# Recognition of pancreas/duodenum homeobox protein 1 by a helical minibinder

The target, listed as pancreas/duodenum homeobox protein 1 from a bacterial source and possibly a single domain of it, had this sequence: MTNADQIFTPASLDEIFPPSITDAFFEALFGDAEDGAYDIRLRFEGHSQEELRFAFHLLQRPGMCLACNLTYGLPQVFTRHPLLGVGKLAQSLPERINASMASWALGSTREISRSLHVIPFTIKVA

The starting design was a 66-residue minibinder: MTLADFERAIDRVGEEGAKANSREAYKRLAGRLRDLLKVAKERFPNDPKKIEMVKRMIMAAHARMN

Computed backbone of the complex, before any changes:
């Protein structure tokens, strides 16, 4: 899997999970995309022989309060919200490195800084 | 809608949310909360705590929809 770092670049992941998904997500949730407190980006964090480690980065929008909007329920929303398509991502991302998904999971939201929270997104591959 | 009416509507949603046990019930509550978000933005634009509270209630409803 040495190619994974060359394939899962920020640019390629922004093509797979584009910024417009953030606006669609908040439009569905709040009725107005501008009510969202963060931008959602998919990022690659690393790999092992049997595991791809991604994360959803929640980047605070200017003038918003990321901590005020964070809840324990956010990974459950991400898991099931059809506009985010996490299950489809889990199946399709391994195919780009000629691997098959065995399983996937979202971890608990982690605060990296006041302006950046992450939700770990791990895919076990065969 | 007055502040008192808004607060009563929020309280009613909270009470119904505590009793809700179906996806459809949470979907209806989320819709009502989106309407209340509009009210909060129109009537209390200088009170970000009310606006953020309603947003958190919407997120909680969606988390409970499964």
């Amino acid at each position: 899997m040495t190619n994974a770092d060359q394939i899962f670049t920020p640019a390629s992941l922004d093509e797979i999970f584009p910024p417009s998904i953030t606006d669609a997500f908040f439009e569905a949730l709040f009725g107005d995309a501008e009510d969202g407190a963060y931008d959602i980006r998919l990022r690659f964090e690393g790999h092992s022989q049997e595991e791809l480690r991604f994360a959803f980065h929640l980047l605070q929008r200017p003038g918003m309060c990321l901590a005020c909007n964070l809840t324990y329920g956010l990974p459950q929303v991400f898991t099931r919200h059809p506009l985010l398509g996490v299950g489809k991502l889990a199946q399709s991302l391994p195919e780009r490195i000629n691997a098959s998904m065995a399983s996937w999971a979202l971890g608990s939201t982690r605060e990296i800084s006041r302006s950046l929270h992450v939700i770990p997104f791990t895919i076990k591959v065969a | 809608m007055t502040l008192a009416d808004f607060e009563r509507a929020i309280d009613r949603v909270g009470e119904e949310g505590a009793k809700a046990n179906s996806r459809e019930a949470y979907k209806r509550l989320a819709g009502r909360l989106r309407d209340l978000l509009k009210v909060a933005k129109e009537r209390f634009p200088n009170d970000p705590k009310k606006i953020e509270m309603v947003k958190r209630m919407i997120m909680a409803a969606h988390a409970r929809m499964n």

The site combined two regions of the target. One ran from Glu27 to Asp35 and offered the hydrophobic side chains of Leu29 and Phe30 beside acidic groups. The other comprised helix and loop residues between Cys68 and Pro82.

The binder met this surface with its second and third helices. Its Arg34, Leu37, Ile58, Met59 and His62 gathered around the target's Leu29 and Phe30, while its Lys41 and Lys55 formed salt bridges with target Asp35.

All structures and binding effects described here were computed, not measured. Each candidate was made from, and compared with, the best design up to that point, called the parent. Mutations always refer to the binder.

## Lys27 to Tyr

The Lys27 to Tyr variant was predicted to bind about as strongly as the parent. Neither side chain at this position in helix 2 made a steady contact with the target, and the loss of a hydrogen bond from binder Arg56 to the backbone of target Cys68 had no evident cost. The starting design remained the parent.

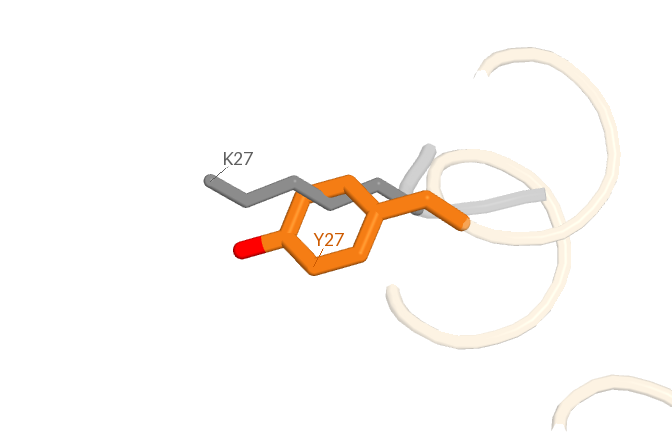
Lys27 to Tyr, with the old side chain gray and the new one orange; target residues, blue in close-ups, are too distant to appear here. Each close-up shows one of several predicted models, with close polar atoms joined by dashes; the description keeps to bonds found in a majority of the models.

## Lys27 to Tyr and Ala30 to Glu

According to the model, combining Lys27 to Tyr with Ala30 to Glu likely diminished binding. Neither original residue, both in helix 2, had steadily engaged the target, and the new complex could not be placed reliably. Since the tyrosine alone had been neutral, suspicion fell on the larger, charged side chain at position 30. The pair was dropped.

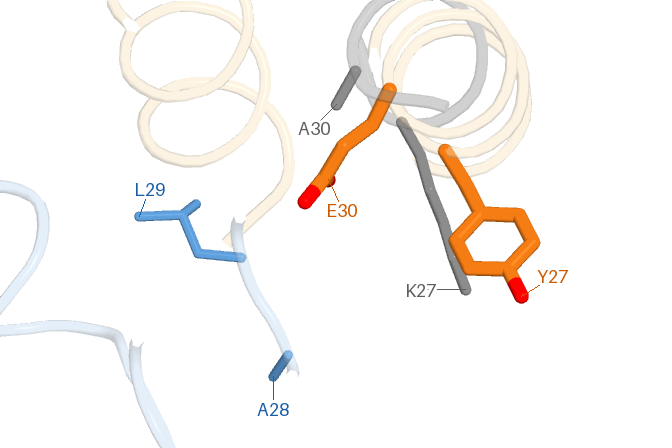
Ala30 to Glu and Lys27 to Tyr, with target Ala28 and Leu29.

## Arg8 to Ala

In the Arg8 to Ala variant, predicted recognition of the target was about equal to the parent's. Position 8 lay in helix 1 and had no persistent target contact before or after, so trimming the side chain apparently took nothing from the interface. Arg8 stayed.

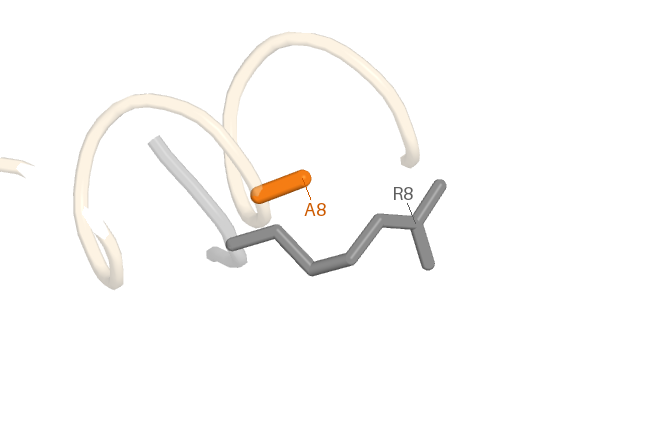
Arg8 to Ala, with no target residue near enough to be drawn.

## Ala30 to Glu and Lys49 to Arg

With Ala30 to Glu and Lys49 to Arg, computed binding was impaired. Lys49, in helix 3, had no regular partner on the target, nor did Ala30, and the candidate's binding mode was too uncertain to interpret. Arginine preserves lysine's charge, which made the glutamate the likelier cause, although it was not tested alone. Neither mutation was kept.

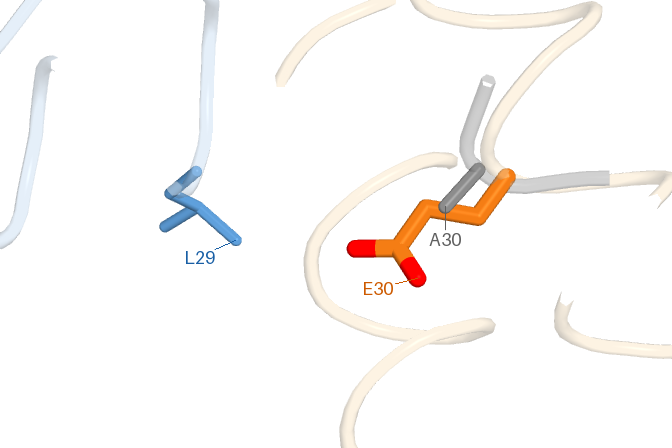
Ala30 to Glu, with target Leu29.

## Arg32 to His and His62 to Phe

For the variant carrying Arg32 to His and His62 to Phe, binding was expected to be far stronger than the parent's. Position 32, in helix 2, made no steady target contact with either residue. In helix 3, Phe62 lay against target Leu29, as the histidine had. Elsewhere, binder Arg34 gained a hydrogen bond to the backbone of target Ala28, while binder Lys41 lost its salt bridge to target Asp32 and its packing against Asp35.

A phenyl ring plausibly suited the leucine better than an imidazole, whose nitrogens are costly to bury without partners, but this candidate could not separate the two mutations. It became the parent.

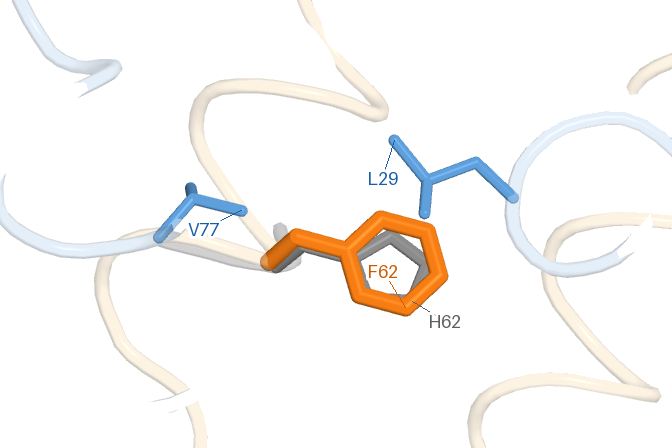
His62 to Phe, with target Leu29 and Val77.

## Ala30 to Glu and Phe62 to His

On this prediction, Ala30 to Glu together with Phe62 to His would make binding much weaker. The phenyl ring that had covered target Leu29 was gone, and no dependable arrangement of the complex emerged. Binder His32 was still present and evidently could not sustain the interface against these two changes. The parent was retained.

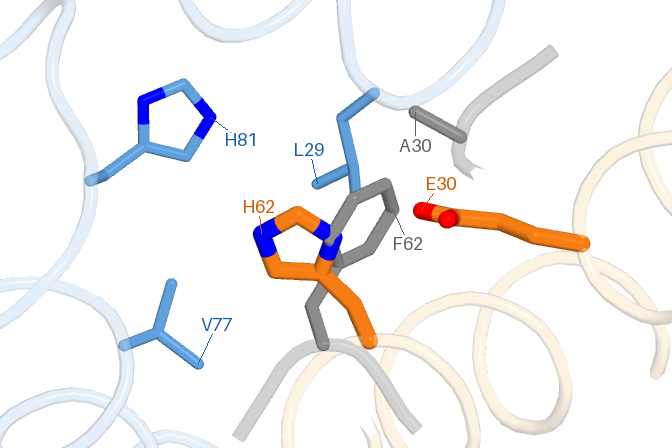
Phe62 to His and Ala30 to Glu, with target Leu29, Val77 and His81.

## Ala30 to Glu and Glu42 to Ile

The variant with Ala30 to Glu and Glu42 to Ile was predicted to bind more strongly. Where alanine had made no lasting contact, Glu30 rested against target Ala28 and formed a hydrogen bond with target His81. Binder Arg34 also settled against Ala28. Position 42, in helix 2, stayed out of steady contact.

The contacts pointed to the glutamate, though a contribution from Ile42 could not be excluded. Every earlier Glu30 candidate had carried His62, suggesting that the glutamate helped only when Phe62 held the binder in place. Both mutations passed into the new parent.

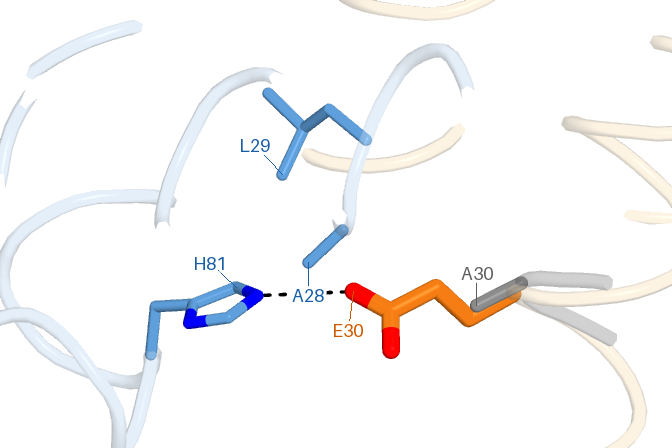
Ala30 to Glu, with target Ala28, Leu29 and His81.

## Phe62 to His

The model indicated that Phe62 to His likely diminished binding greatly. In the parent, Phe62 touched both Leu29 and Val77 of the target, linking the two regions of the site; with histidine, the binder found no well-defined position. This single mutation isolated the importance of Phe62 and suggested that the ring needed to be nonpolar. Phenylalanine was kept.

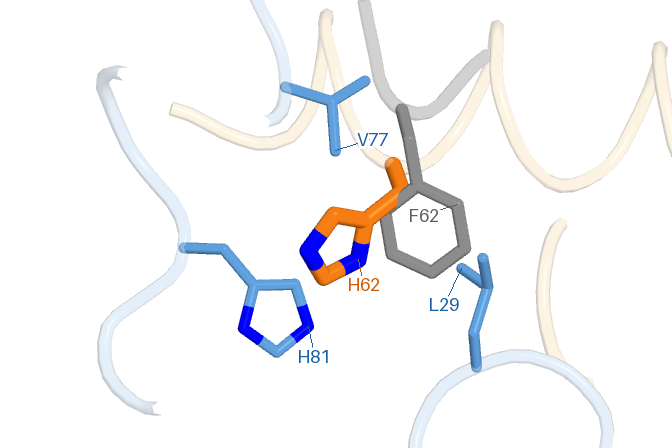
Phe62 to His, with target Leu29, Val77 and His81.

## Ile58 to Trp and Met59 to Gly

In the variant with Ile58 to Trp and Met59 to Gly, modelled recognition was far poorer than in the parent. Both helix 3 residues had contacted target Phe30, and Met59 had also reached target Leu29 and Val77. The new complex was unresolved. Tryptophan may have crowded the interface, while glycine removed a hydrophobic side chain and may have loosened the helix. The candidate was set aside.

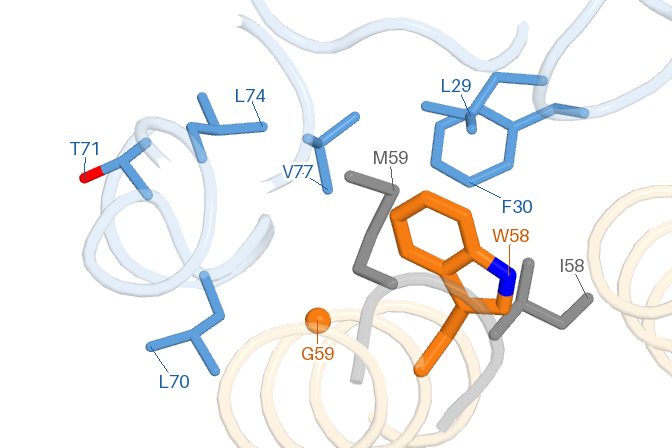
Met59 to Gly and Ile58 to Trp, with target residues including Leu29, Phe30, Leu74 and Val77.

## Arg34 to Pro

Under Arg34 to Pro, predicted binding was severely impaired. The arginine, in helix 2, had lain along target residues Ala28 to Gly31 and hydrogen bonded to the Ala28 backbone. Proline still touched Leu29, Phe30 and Gly31, but lost Ala28, as did binder Glu30.

New contacts from binder Arg56 to target Cys68 and from binder Phe62 to target His81 did not compensate. Proline lacks a backbone amide hydrogen, so it may also have distorted the helix. Arg34 stayed.

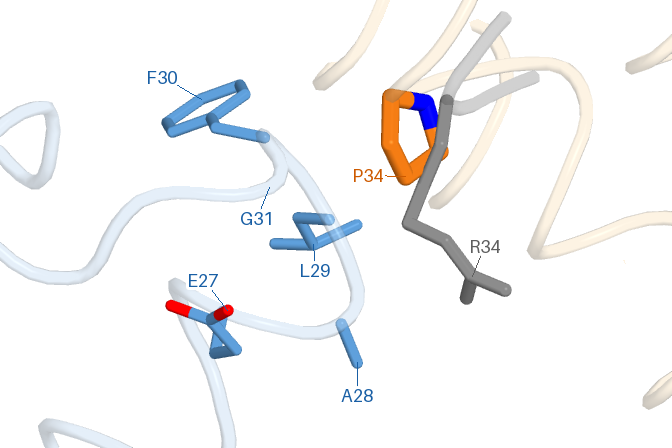
Arg34 to Pro, with target residues Glu27 through Gly31.

## Ile58 to Met and Phe62 to Arg

For Ile58 to Met combined with Phe62 to Arg, binding was expected to be far weaker than the parent's. Ile58 had met target Phe30, and Phe62 target Leu29 and Val77, but the candidate gave no trustworthy geometry. A charge between those aliphatic side chains seemed the greater liability, although the methionine's share was unknown. Neither was adopted.

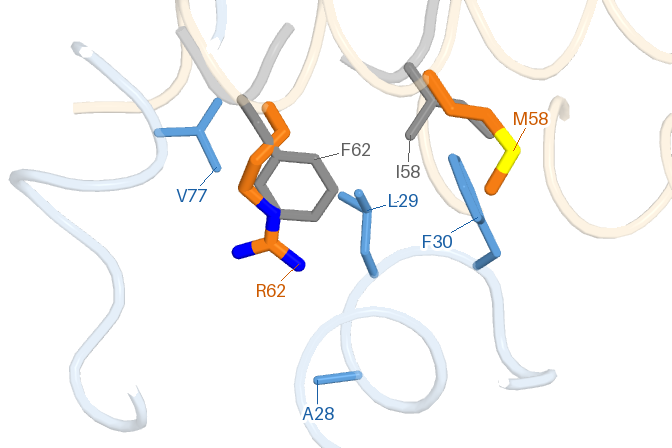
Phe62 to Arg and Ile58 to Met, with target Ala28, Leu29, Phe30 and Val77.

## Leu37 to Asp and Arg64 to Met

As computed, Leu37 to Asp with Arg64 to Met would make binding much weaker. Leu37, in helix 2, had leaned on target Phe30, whereas Arg64, in helix 3, had only grazed target Arg80. The binder's placement became uncertain. Aspartate probably fitted poorly beside an aromatic ring and near the like charge of target Asp35, but its effect was not isolated. The parent stood.

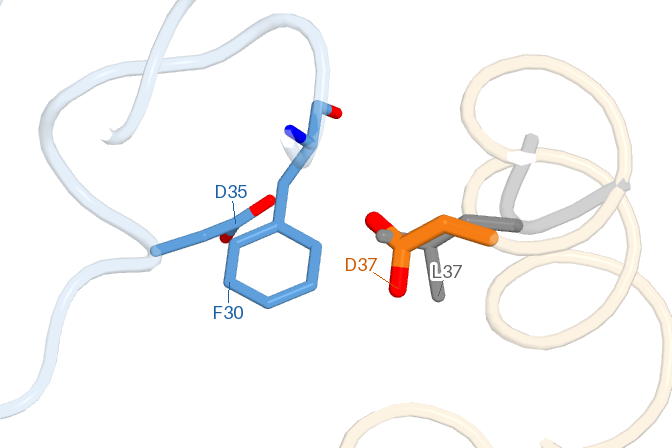
Leu37 to Asp, with target Phe30 and Asp35.

## Ala60 to Phe and Ala63 to Tyr

The variant with Ala60 to Phe and Ala63 to Tyr was predicted to bind less strongly. In helix 3, Phe60 reached target Leu70, where alanine had made no steady contact. Ala63 had touched target Gly73 and hydrogen bonded through its backbone to target Arg80. Tyr63 instead bonded to the Leu70 backbone and spread over the target's Leu70, Gly73, Leu74 and Val77.

Binder Arg56 and Phe62 gained contacts too, but binder Met65 lost its backbone hydrogen bond to Arg80, and binder Glu30 left target Ala28. The added bulk may have displaced the end of the helix at a cost the wider contact did not repay. Both alanines stayed.

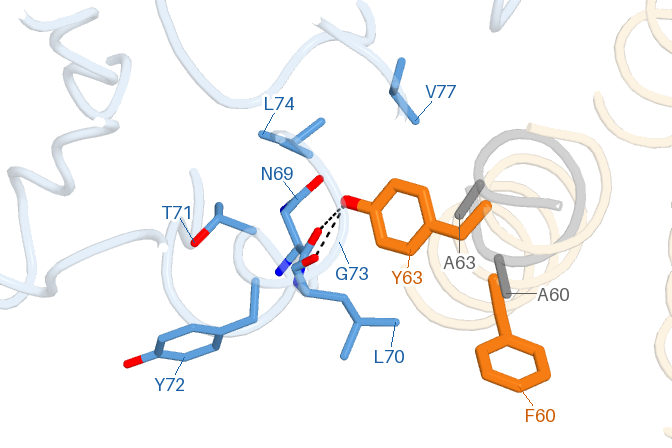
Ala63 to Tyr and Ala60 to Phe, with target residues including Leu70, Gly73, Leu74 and Val77.

## Lys55 to Thr and Arg64 to Lys

By the model's account, Lys55 to Thr with Arg64 to Lys likely diminished binding sharply. Lys55, in helix 3, had lain against target Phe30 and Asp35, holding the latter by both a salt bridge and a hydrogen bond to its backbone. No reliable complex was obtained. Short, neutral threonine could hardly fill those roles, a likelier explanation than the conservative exchange at peripheral position 64. The parent was unchanged.

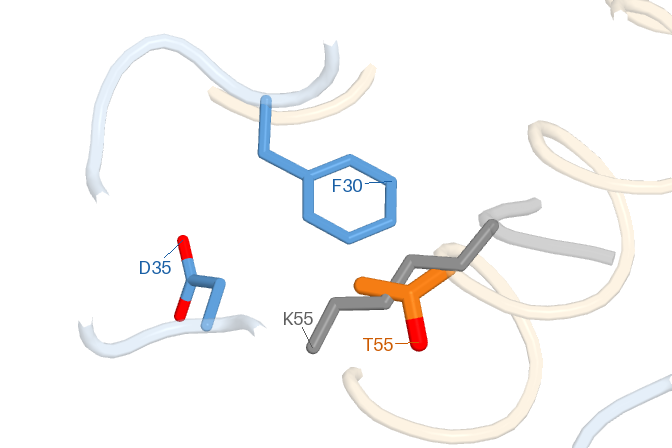
Lys55 to Thr, with target Phe30 and Asp35.

## Glu30 to Lys

In the Glu30 to Lys variant, predicted recognition was far poorer than in the parent. Lysine kept neither the hydrogen bond to target His81 nor the contact with target Ala28, and binder Arg34 also stopped packing against Ala28. Position 30 therefore mattered in this parent, plausibly because a carboxylate can accept a hydrogen bond from histidine and an ammonium group cannot. Glu30 was retained.

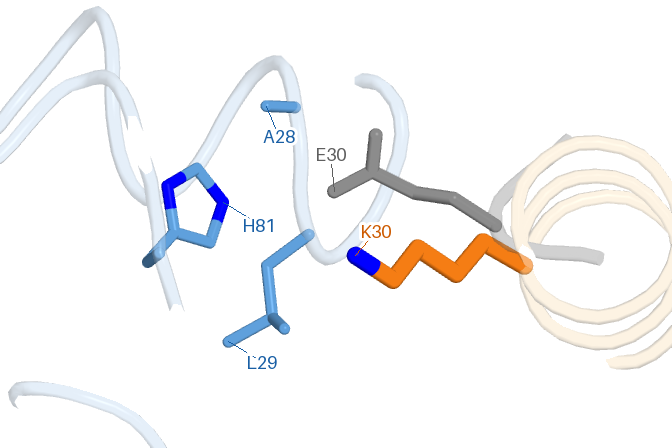
Glu30 to Lys, with target Ala28, Leu29 and His81.

## Phe62 to Gly

With Phe62 to Gly, computed binding was greatly impaired. No side chain remained to meet target Leu29 and Val77, and the binder had no convincing placement. Together with the histidine result, this suggested that the position needed nonpolar bulk. Phe62 stayed.

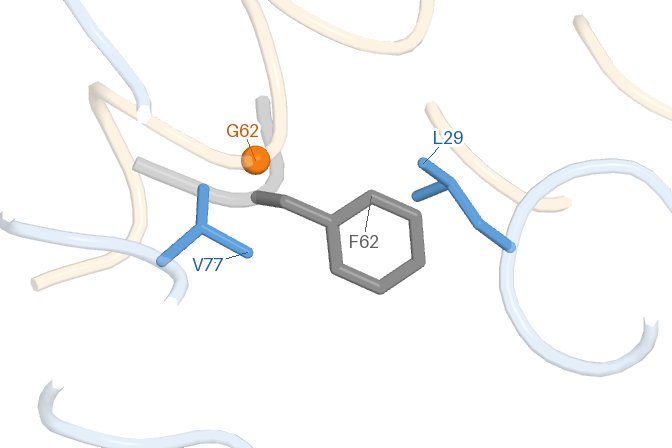
Phe62 to Gly, with target Leu29 and Val77.

## Lys27 to Tyr in a later parent

For the Lys27 to Tyr variant, binding was expected to be stronger than the parent's. Lysine had lacked a steady partner, but tyrosine rested on target Pro82, a common pairing of aromatic and proline rings. Binder Arg56 also gained packing against target Cys68.

The same mutation had been neutral in the starting design. The intervening changes may have seated helix 2 so that Pro82 came within reach. This candidate became the parent.

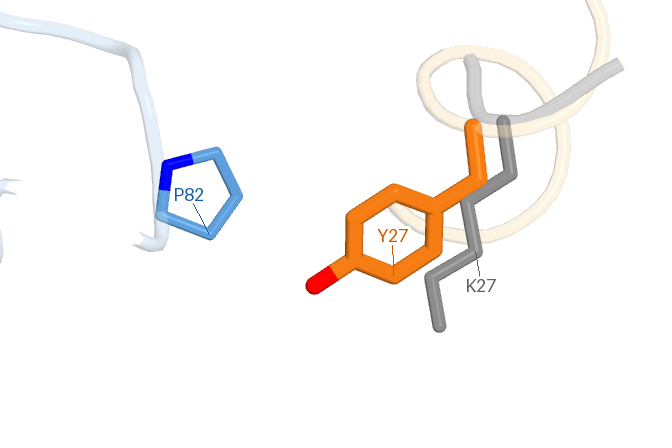
Lys27 to Tyr, with target Pro82.

## Leu37 to Phe

On this prediction, Leu37 to Phe would make binding weaker. Phenylalanine kept the contact with target Phe30 and added one with target Asp35, and binder Glu52 gained a hydrogen bond to target Asn69. Binder Arg34, however, lost its packing against target Ala28. These contacts did not clearly explain the decline, though the larger ring may have fitted less well. Leu37 was kept.

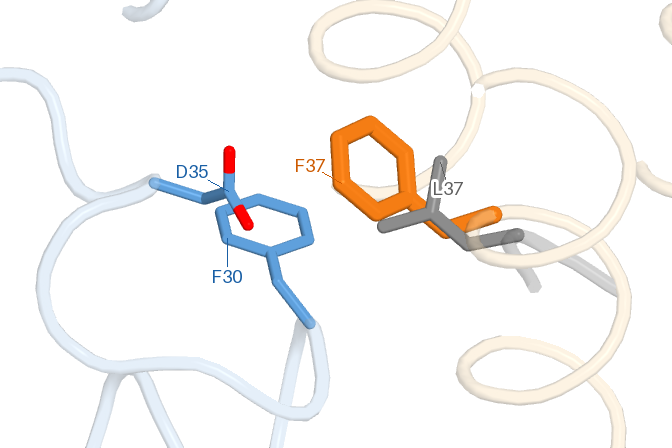
Leu37 to Phe, with target Phe30 and Asp35.

## Arg23 to Val and Glu30 to Met

The variant with Arg23 to Val and Glu30 to Met was predicted to bind far less strongly. In helix 2, valine lost the arginine's contact with target Pro82. Methionine touched target Ala28 and Leu83 but lacked the hydrogen bond to target His81, which bonded to binder Tyr26 instead. Binder Tyr27 also left Pro82, and binder Phe62 left target Val77. Either mutation could have loosened this side of the interface, and neither was carried forward.

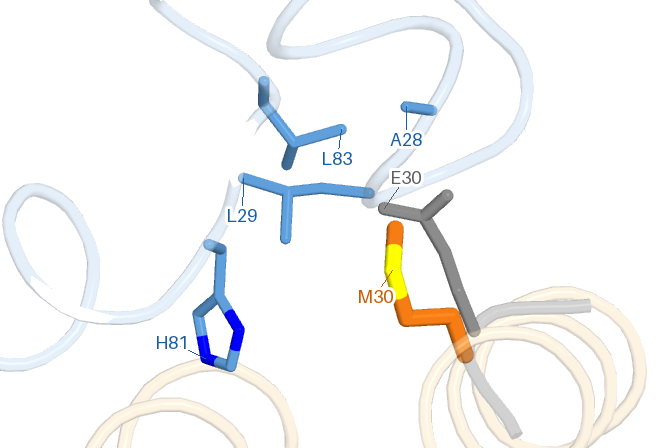
Glu30 to Met, with target Ala28, Leu29, His81 and Leu83.

## The resulting design

The best design carried Lys27 to Tyr, Ala30 to Glu, Arg32 to His, Glu42 to Ile and His62 to Phe. It was predicted to bind far better than the starting design, and its interface was modelled with confidence.

Its sequence was: MTLADFERAIDRVGEEGAKANSREAYYRLEGHLRDLLKVAKIRFPNDPKKIEMVKRMIMAAFARMN

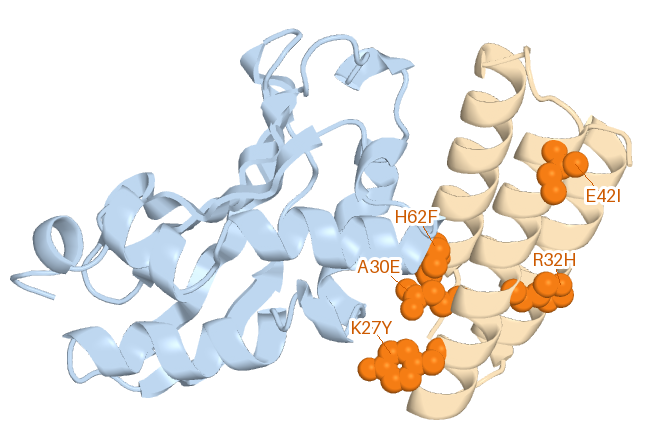
The whole final complex, with the target pale blue, the binder pale orange and the side chains that differ from the start as orange spheres.

## What the target asked of a binder

The predictions favored a closely fitted hydrophobic center around the target's Leu29, Phe30 and Val77, supplied by binder Leu37, Ile58, Met59 and Phe62. The evidence was clearest for a nonpolar ring at position 62, and leucine was preferred to phenylalanine at 37. Beside this center they favored long basic side chains that both packed and hydrogen bonded: binder Arg34 at target Ala28 and, less directly tested, binder Lys55 at target Asp35.

With that center in place, they favored glutamate at binder position 30 for target His81 and tyrosine at 27 for target Pro82. Binder His32 and Ile42 had no demonstrated role of their own.

Candidates fared worse in the predictions when they put polar or charged residues in the center, proline or glycine at helical contact positions, lysine at position 30, or large rings at 60 and 63 together. Additional contacts alone did not ensure stronger predicted binding.